Biochemist: The target is a copper(I)-binding protein from Pigmentiphaga: MPIDTMRGGFPRQCMRTWCALALVASTTAVQAAPALSVDTARVRLGSPPDSALAFMQLRAGRNLFDIRVASPFAASVAVREMVRAGGQITIEPVPDFSMKTQETATLELAPGHRHLLLRGVKPGLRDRRQIPLTLTYALEPGGRRHSIQVPARVIGPRRGADDALDIH

The starting binder is a nanobody: QVQLQESGGGLVQPGGSLRLSCAASGTIVSTKALGWYRQAPGKERELVASINSGGSTNYAESVEGRFTISRDNVKNTLYLQMNSLKPEDTAMYYCRDYNTDSWGQGTQVTVSS

The two are predicted to dock like this:
């Protein structure tokens, strides 16, 4: 509910006292570093094209809990990690993707790194230069969810190998 | 289907220790990521610790340095060693297999003087 005006019997004085809106200016200058910053977000279509991978760089300005990703161009987005164990490489879900304050993370498809898997990808994705990704997170475990939306650039392999396969 | 059973909970004084176990019943526990969660009365279930197939661990900040997660893939058993227990550690503790999204029934840990 907005608190835009006083609720009382003082409408005449409220109009005049509102001219002294100096009460408002004292709070606007302090902007903390963003809680979550996202750089170089990009999406690579899979083969077959009903899936895609997403990559980005993340920076936490605070402790962040349960970071999740969504897009209107996918039915779901999962955080996965590529793990080297005993000479084998596995891909497995990340239980709860959290970051400590000042932590950075490079999401990419490589051992020791996490990445995003988009499932149920819409056919129109390949025709776009970029798509929106929404990242949500909490500032404490089980807390209120905050969100940011970032554009992710749509990239190959469709520009190289997939273009050869798509000639048919 | 994976069925998980926790054990090792109980009543302990502040500063005491407990070791929780989670064993598969009737099926093989996944060799992928596993974790311990807890839920205190009136609170949401929260992650306590997790361990992936490569042995990398993650801990809630409130338990780091006091709790140790480990797994024995031969016995298909997940462990949580809890040291220096505090009253705020009082909760029902659950194990989870992330690959199958399976949960155990829980074991109660109560830390009280």
């Amino acid at each position: 509910m907005p608190i835009d005006t006083m609720r009382g019997g003082f409408p005449r004085q409220c109009m005049r006292t509102w001219c002294a809106l100096a009460l408002v200016a004292s709070t606007t200058a302090v902007q903390a570093a963003p809680a979550l910053s996202v750089d170089t977000a990009r999406v690579r279509l899979g083969s077959p094209p009903d899936s895609a991978l997403a990559f980005m760089q993340l920076r936490a300005g605070r402790n962040l809990f349960d970071i999740r990703v969504a897009s209107p161009f996918a039915a779901s987005v999962a955080v996965r990690e590529m793990v080297r164990a005993g000479g084998q490489i596995t891909i497995e879900p990340v239980p709860d993707f959290s970051m400590k304050t000042q932590e950075t993370a490079t999401l990419e498809l490589a051992p020791g790194h996490r990445h995003l898997l988009l499932r149920g990808v819409k056919p129109g994705l390949r025709d776009r230069r970029q798509i929106p990704l929404t990242l949500t997170y909490a500032l404490e475990p089980g807390g209120r969810r905050h969100s940011i939306q970032v554009p992710a650039r749509v990239i190959g392999p469709r520009r190289g190998a997939d273009d050869a396969l798509d000639i048919h | 289907q994976v069925q998980l059973q926790e054990s090792g909970g109980g009543l302990v004084q502040p500063g005491g220790s407990l070791r929780l176990s989670c064993a598969a019943s009737g099926t093989i526990v996944s060799t992928k990521a596993l974790g311990w969660y807890r839920q205190a009365p009136g609170k949401e279930r929260e992650l306590v610790a997790s361990i992936n197939s490569g042995g990398s661990t993650n801990y809630a900040e409130s338990v780091e340095g006091r709790f140790t997660i480990s797994r024995d893939n031969v016995k298909n058993t997940l462990y949580l060693q809890m040291n220096s227990l505090k009253p705020e550690d009082t909760a029902m503790y659950y194990c989870r297999d992330y690959n199958t999204d399976s949960w155990g029934q829980g074991t109660q840990v109560t830390v009280s003087s």

Where do they meet?

Structural biologist: Every structure and outcome here is a computed prediction, untested by experiment. Numbering runs sequentially along each chain, without an antibody scheme. The nanobody covers target strand residues Glu81, Val83 and Thr90 to Pro93, plus loop residues Pro95 and Asp96. This surface mixes acidic groups with small nonpolar patches.

Biochemist: Call the best design so far the template. The first mutant makes the binder changes p.Ser50Pro and p.Tyr98His. Ser50 in CDR2 rests on target Pro95, and Tyr98 in CDR3 on Pro93 and Pro95. Are they predicted to bring stronger binding?

Structural biologist: Yes, and this becomes the template. Pro50 only grazes target Pro95, while His98 keeps Pro95 but loses Pro93. These contacts don't explain the gain, and neither change can be credited alone.

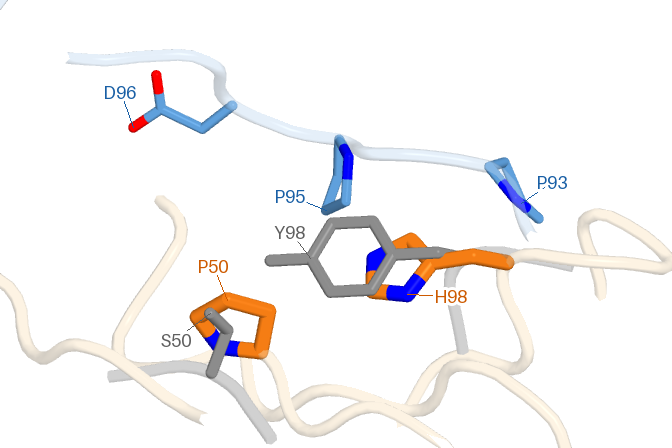
Binder changes p.Tyr98His and p.Ser50Pro beside target Pro93, Pro95 and Asp96, with old side chains gray, new ones orange and target residues blue. These views use one predicted model apiece and draw its polar contacts as dashes; the text counts only contacts that most of the models share.

Biochemist: Would p.Ala33Gly, p.Asn58Arg and p.His98Tyr be expected to raise or lower binding? Ala33 in CDR1 hydrogen-bonds through its backbone to target Glu92, Asn58 in CDR2 has no consistent partner, and His98 lies against Pro95.

Structural biologist: Raise it greatly, most likely, so this is the new template. Gly33 keeps the backbone bond, and Tyr98 sits on target Pro95. Arg58 forms a salt bridge with target Glu103, despite the target's positive Arg114 nearby. In the framework, Tyr37 now touches and hydrogen-bonds to target Asp96, and Glu44 meets target Gly142. Hydrogen bonds from binder Asn52 to Glu81 and binder Ser53 to Thr90 disappear. The new bridge and framework contacts plausibly outweigh those losses, though no change is isolated.

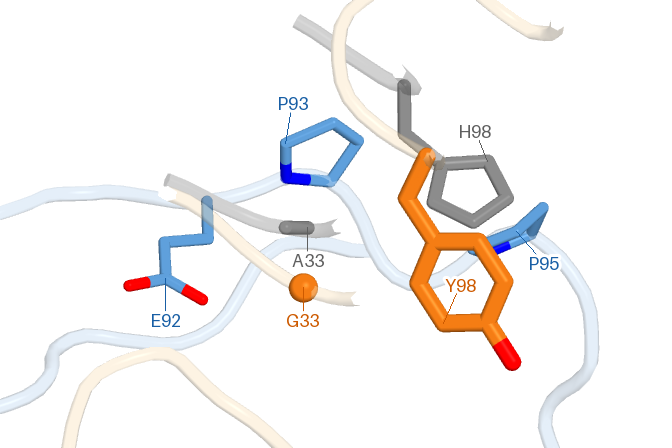
Changes p.His98Tyr and p.Ala33Gly beside target Glu92, Pro93 and Pro95.

Biochemist: Do p.Ser53Asn, p.Tyr98Ser and p.Asn99Tyr weaken or strengthen modelled binding? Ser53 in CDR2 hydrogen-bonds to target Glu92 through both backbone and side chain, Tyr98 covers Pro95, and Asn99 in CDR3 brushes Pro93.

Structural biologist: They weaken predicted binding sharply, so the template stays. No reliable arrangement emerges to show new contacts. Asparagine may miss the geometry of serine's hydroxyl, and Ser98 offers no ring to lay against proline.

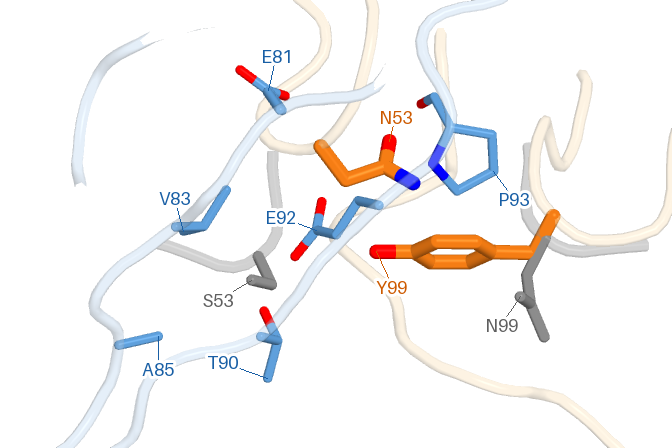
Changes p.Ser53Asn and p.Asn99Tyr overlaid on the template's pose, with target Glu81, Val83, Glu92 and Pro93.

Biochemist: What would you anticipate from p.Asn52Pro and p.Tyr98Phe? Asn52 in CDR2 lies against target Glu81 and Val83, and Tyr98 against Pro95.

Structural biologist: A steep decline in predicted binding, with no dependable placement. Phenylalanine keeps the ring, so I suspect proline distorts CDR2, although losing the tyrosine hydroxyl could also matter.

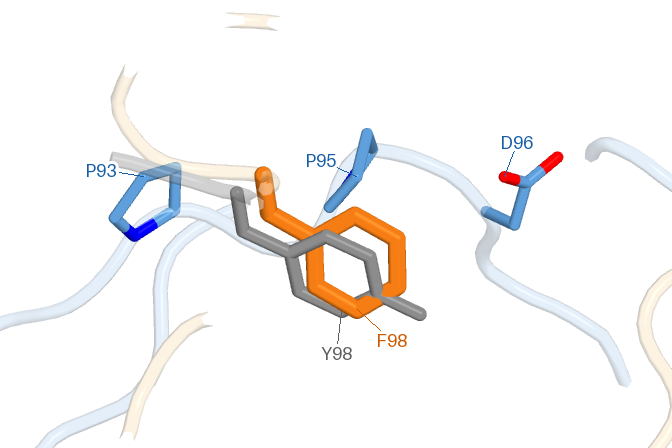
Change p.Tyr98Phe overlaid on the template's pose, with target Pro93, Pro95 and Asp96.

Biochemist: Are p.Arg58Pro, p.Arg96Phe and p.Tyr98Ile predicted to bring stronger binding than the template's? Arg58 pairs with target Glu103, Arg96 in CDR3 pairs with target Asp96, and both Arg96 and Tyr98 contact Pro95.

Structural biologist: No, modelled binding is far weaker and the binder's position uncertain. Neither salt bridge can survive these uncharged replacements, which probably contributes.

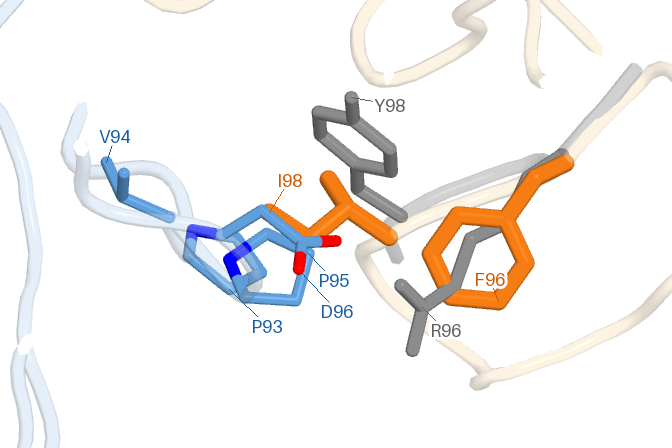
Changes p.Tyr98Ile and p.Arg96Phe overlaid on the template's pose, with target Pro93 through Asp96.

Biochemist: Should p.Asn52Tyr and p.Arg58Lys raise or lower predicted binding? Asn52 touches target Glu81 and Val83, and Arg58 bridges to Glu103.

Structural biologist: Lower it greatly, most likely, and the docking is unreliable. Tyrosine may crowd the target's strand, while lysine keeps the charge but lacks arginine's reach and broad hydrogen-bonding group.

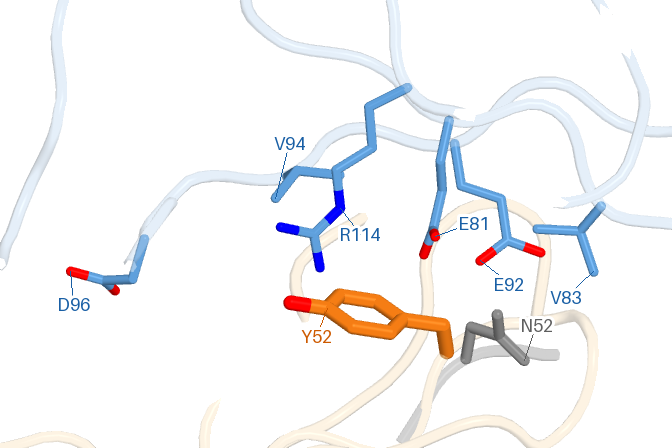
Change p.Asn52Tyr overlaid on the template's pose, with target Glu81, Val83, Glu92 and Arg114.

Biochemist: Are p.Gly33Ala, p.Ser53Pro and p.Arg58Asn expected to weaken or strengthen binding? Gly33 and Ser53 hydrogen-bond to target Glu92, and Arg58 pairs with Glu103.

Structural biologist: They weaken computed binding greatly, and the nanobody sits differently. Ala33 meets target Pro93 and Pro95, and Pro53 rests on Glu92. Asn58 contacts target Phe65 and Asp96, hydrogen-bonding to Asp96 and Ser98. Proline has neither a backbone NH nor a hydroxyl to offer Glu92, and the new contacts apparently cannot replace the lost hydrogen bonds and salt bridge.

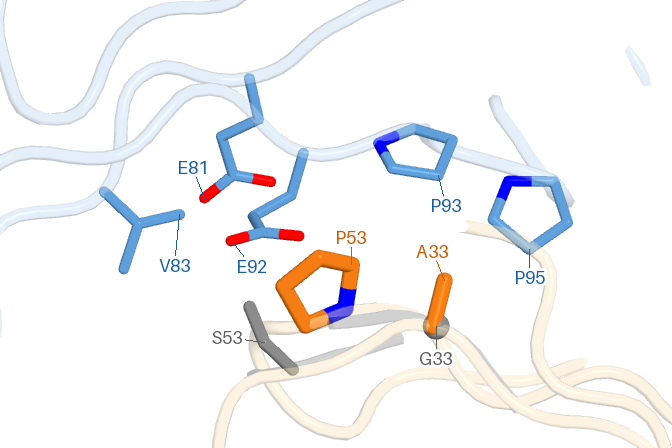
Changes p.Ser53Pro and p.Gly33Ala, with the template overlaid on the mutant's pose beside target Glu92, Pro93 and Pro95.

Biochemist: What would you expect from p.Ser53Pro, p.Arg96Leu and p.Asn99Ser? Ser53 bonds to target Glu92, Arg96 engages Pro95 and Asp96, and Asn99 skims Pro93.

Structural biologist: A large predicted decline, without a trustworthy complex. Pro53 removes hydrogen-bond donors and Leu96 a positive charge, so both target acids probably lose partners.

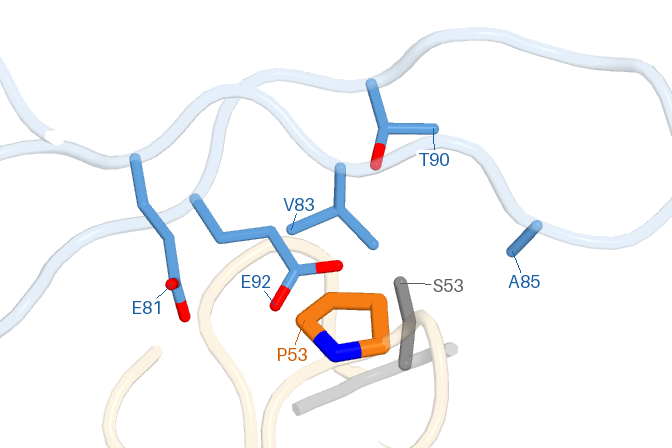
Change p.Ser53Pro overlaid on the template's pose, with target Glu81, Val83, Thr90 and Glu92.

Biochemist: Are p.Lys32Ala, p.Gly54Asn and p.Tyr59Trp expected to give stronger binding? Lys32 in CDR1 hydrogen-bonds to target Ile91's backbone and leans on Glu92. In CDR2, Gly54 grazes target Val83, Arg84 and Ala85, and Tyr59's backbone bonds to target Lys100.

Structural biologist: No, predicted binding falls steeply, and the placement is unresolved. Alanine's side chain cannot make lysine's hydrogen bond, and the larger residues at 54 and 59 may fit poorly.

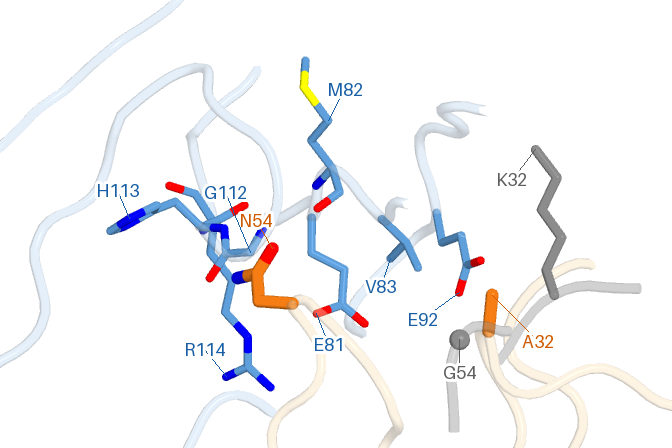
Changes p.Lys32Ala and p.Gly54Asn overlaid on the template's pose, with target Glu81, Val83 and Glu92.

Biochemist: Would p.Lys32Arg, p.Arg96Asp and p.Tyr98Asp be expected to raise or lower binding? Lys32 contacts target Ile91 and Glu92, Arg96 bridges to Asp96, and Arg96 and Tyr98 share Pro95.

Structural biologist: Most likely lower it, by a lot. No convincing arrangement appears. The new aspartates would lie near target Asp96, plausibly turning attraction into repulsion.

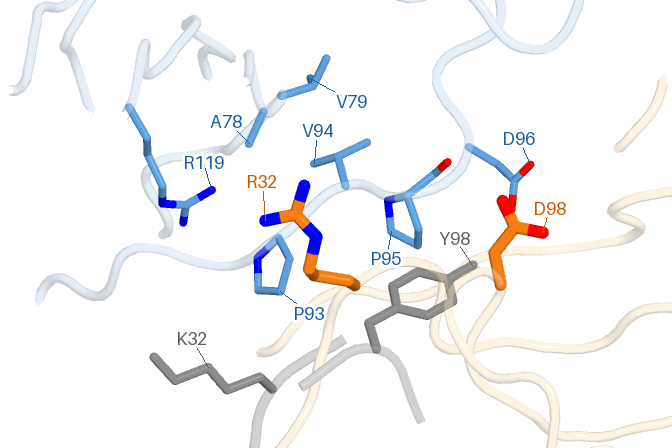
Changes p.Lys32Arg and p.Tyr98Asp overlaid on the template's pose, with target Pro93, Pro95, Asp96 and Arg119.

Biochemist: Do p.Lys32Leu, p.Arg58Ile and p.Tyr59Trp weaken or strengthen computed binding? The old residues make polar links to target Ile91, Glu103 and Lys100, respectively.

Structural biologist: They weaken it severely in the prediction, leaving the orientation in doubt. Nonpolar side chains cannot reproduce the bonds of Lys32 and Arg58, a likely cause. Tryptophan could in principle keep the backbone bond, so its part is unclear.

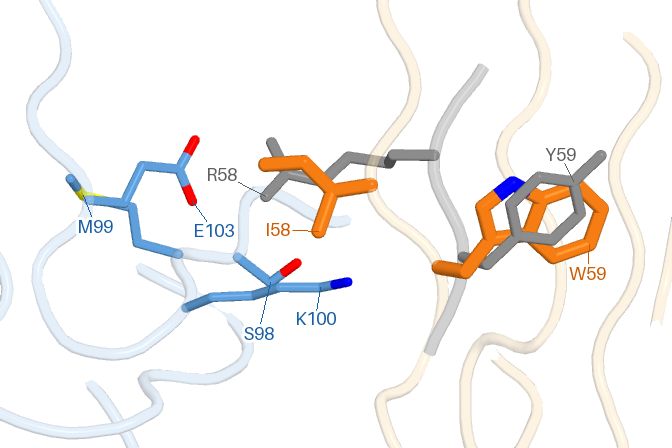
Changes p.Arg58Ile and p.Tyr59Trp overlaid on the template's pose, with target Ser98, Met99, Lys100 and Glu103.

Biochemist: What do you anticipate for p.Thr31Ser and p.Arg58Lys? Thr31 in CDR1 just reaches target Glu92, and Arg58 pairs with Glu103.

Structural biologist: A large decline in expected binding, with no secure docking, although both changes are conservative. Since Thr31 makes so little contact, this suggests charge alone is insufficient at 58, but threonine could also help shape its loop.

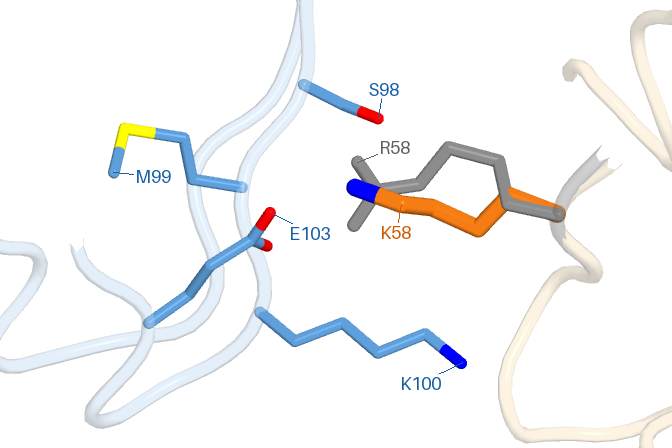
Change p.Arg58Lys overlaid on the template's pose, with target Ser98, Met99, Lys100 and Glu103.

Biochemist: Are p.Asn52Lys, p.Ser53Ala and p.Tyr98Val predicted to produce stronger binding? Asn52 meets target Glu81 and Val83, Ser53 bonds to Glu92, and Tyr98 covers Pro95.

Structural biologist: No, predicted binding is much weaker, and new contacts can't be assigned. Any attraction between Lys52 and target Glu81 seems not to compensate for losing the serine hydroxyl and the aromatic ring.

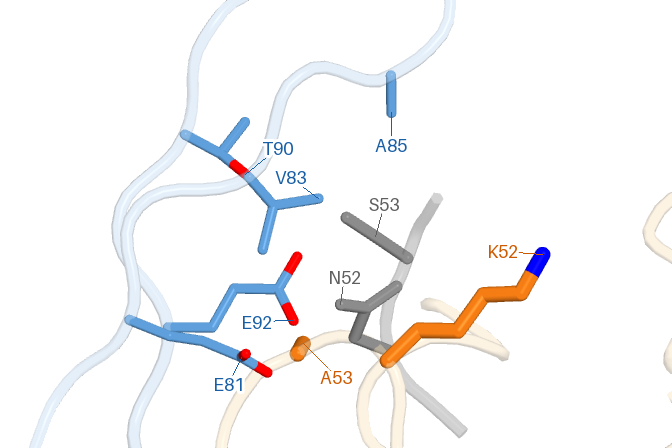
Changes p.Asn52Lys and p.Ser53Ala overlaid on the template's pose, with target Glu81, Val83 and Glu92.

Biochemist: Should p.Gly33Ala, p.Tyr98Leu and p.Asn99Phe raise or lower modelled binding? Gly33 bonds to target Glu92, Tyr98 rests on Pro95, and Asn99 brushes Pro93.

Structural biologist: Lower it sharply, most likely, with no settled placement. Alanine's methyl may hinder this template's fit, leucine lacks a flat face for proline, and phenylalanine adds bulk. Their effects can't be separated.

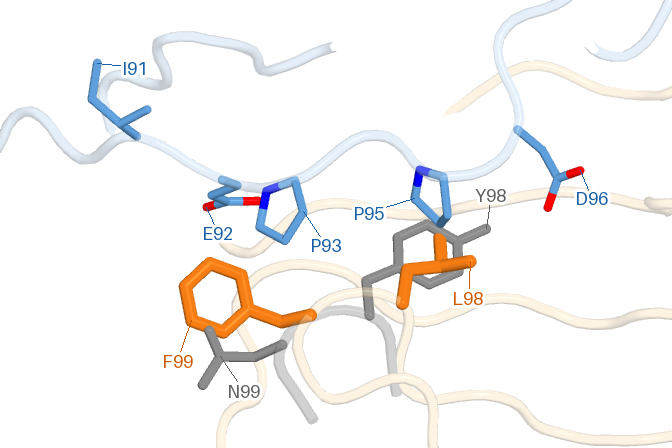
Changes p.Asn99Phe and p.Tyr98Leu overlaid on the template's pose, with target Glu92, Pro93, Pro95 and Asp96.

Biochemist: Do p.Thr31Asp and p.Tyr98Trp weaken or strengthen computed binding? Thr31 lightly contacts target Glu92, and Tyr98 lies on Pro95.

Structural biologist: They weaken predicted binding greatly, and the complex is ill defined. Asp31 may repel target Glu92, or tryptophan may be too large for this spot.

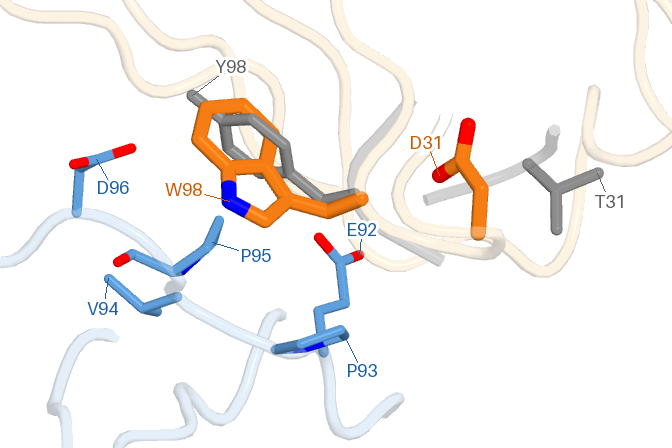
Changes p.Tyr98Trp and p.Thr31Asp overlaid on the template's pose, with target Glu92 through Asp96.

Biochemist: Which design comes out best overall?

Structural biologist: The second mutant, predicted to bind far better than the start. It carries p.Ala33Gly, p.Ser50Pro and p.Asn58Arg, with Tyr98 restored: QVQLQESGGGLVQPGGSLRLSCAASGTIVSTKGLGWYRQAPGKERELVAPINSGGSTRYAESVEGRFTISRDNVKNTLYLQMNSLKPEDTAMYYCRDYNTDSWGQGTQVTVSS

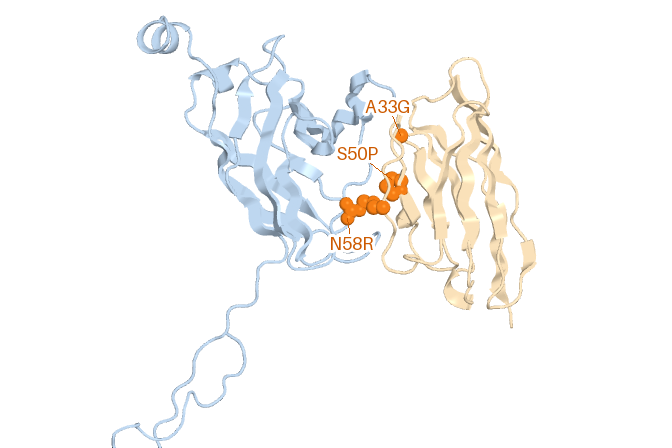
The whole final complex, target pale blue and binder pale orange, with side chains that differ from the start as orange spheres.

Biochemist: So what does this target want from a binder?

Structural biologist: The predictions favor well-placed partners for its acids: Arg58 for target Glu103, Arg96 and Tyr37 for Asp96, and small Gly33 and Ser53 for Glu92. They also favor Lys32 reaching target Ile91's backbone, compact Asn52 against Glu81 and Val83, and a modest ring at 98 over Pro95, best as seen with tyrosine, though histidine also appears in an improved mutant. Around these, binder Tyr59 and Glu64 engage target Lys100, binder Glu61 bonds to Asn63, and binder Glu44 and Glu46 meet Gly142 and Pro141.

Because the changes come in groups, each preference is an inference. With that caution, the predictions argue against replacing either arginine, even with lysine at 58, putting proline or bulk at 52 or 53, trading polar partners for nonpolar ones, or adding acids near target Glu92 and Asp96.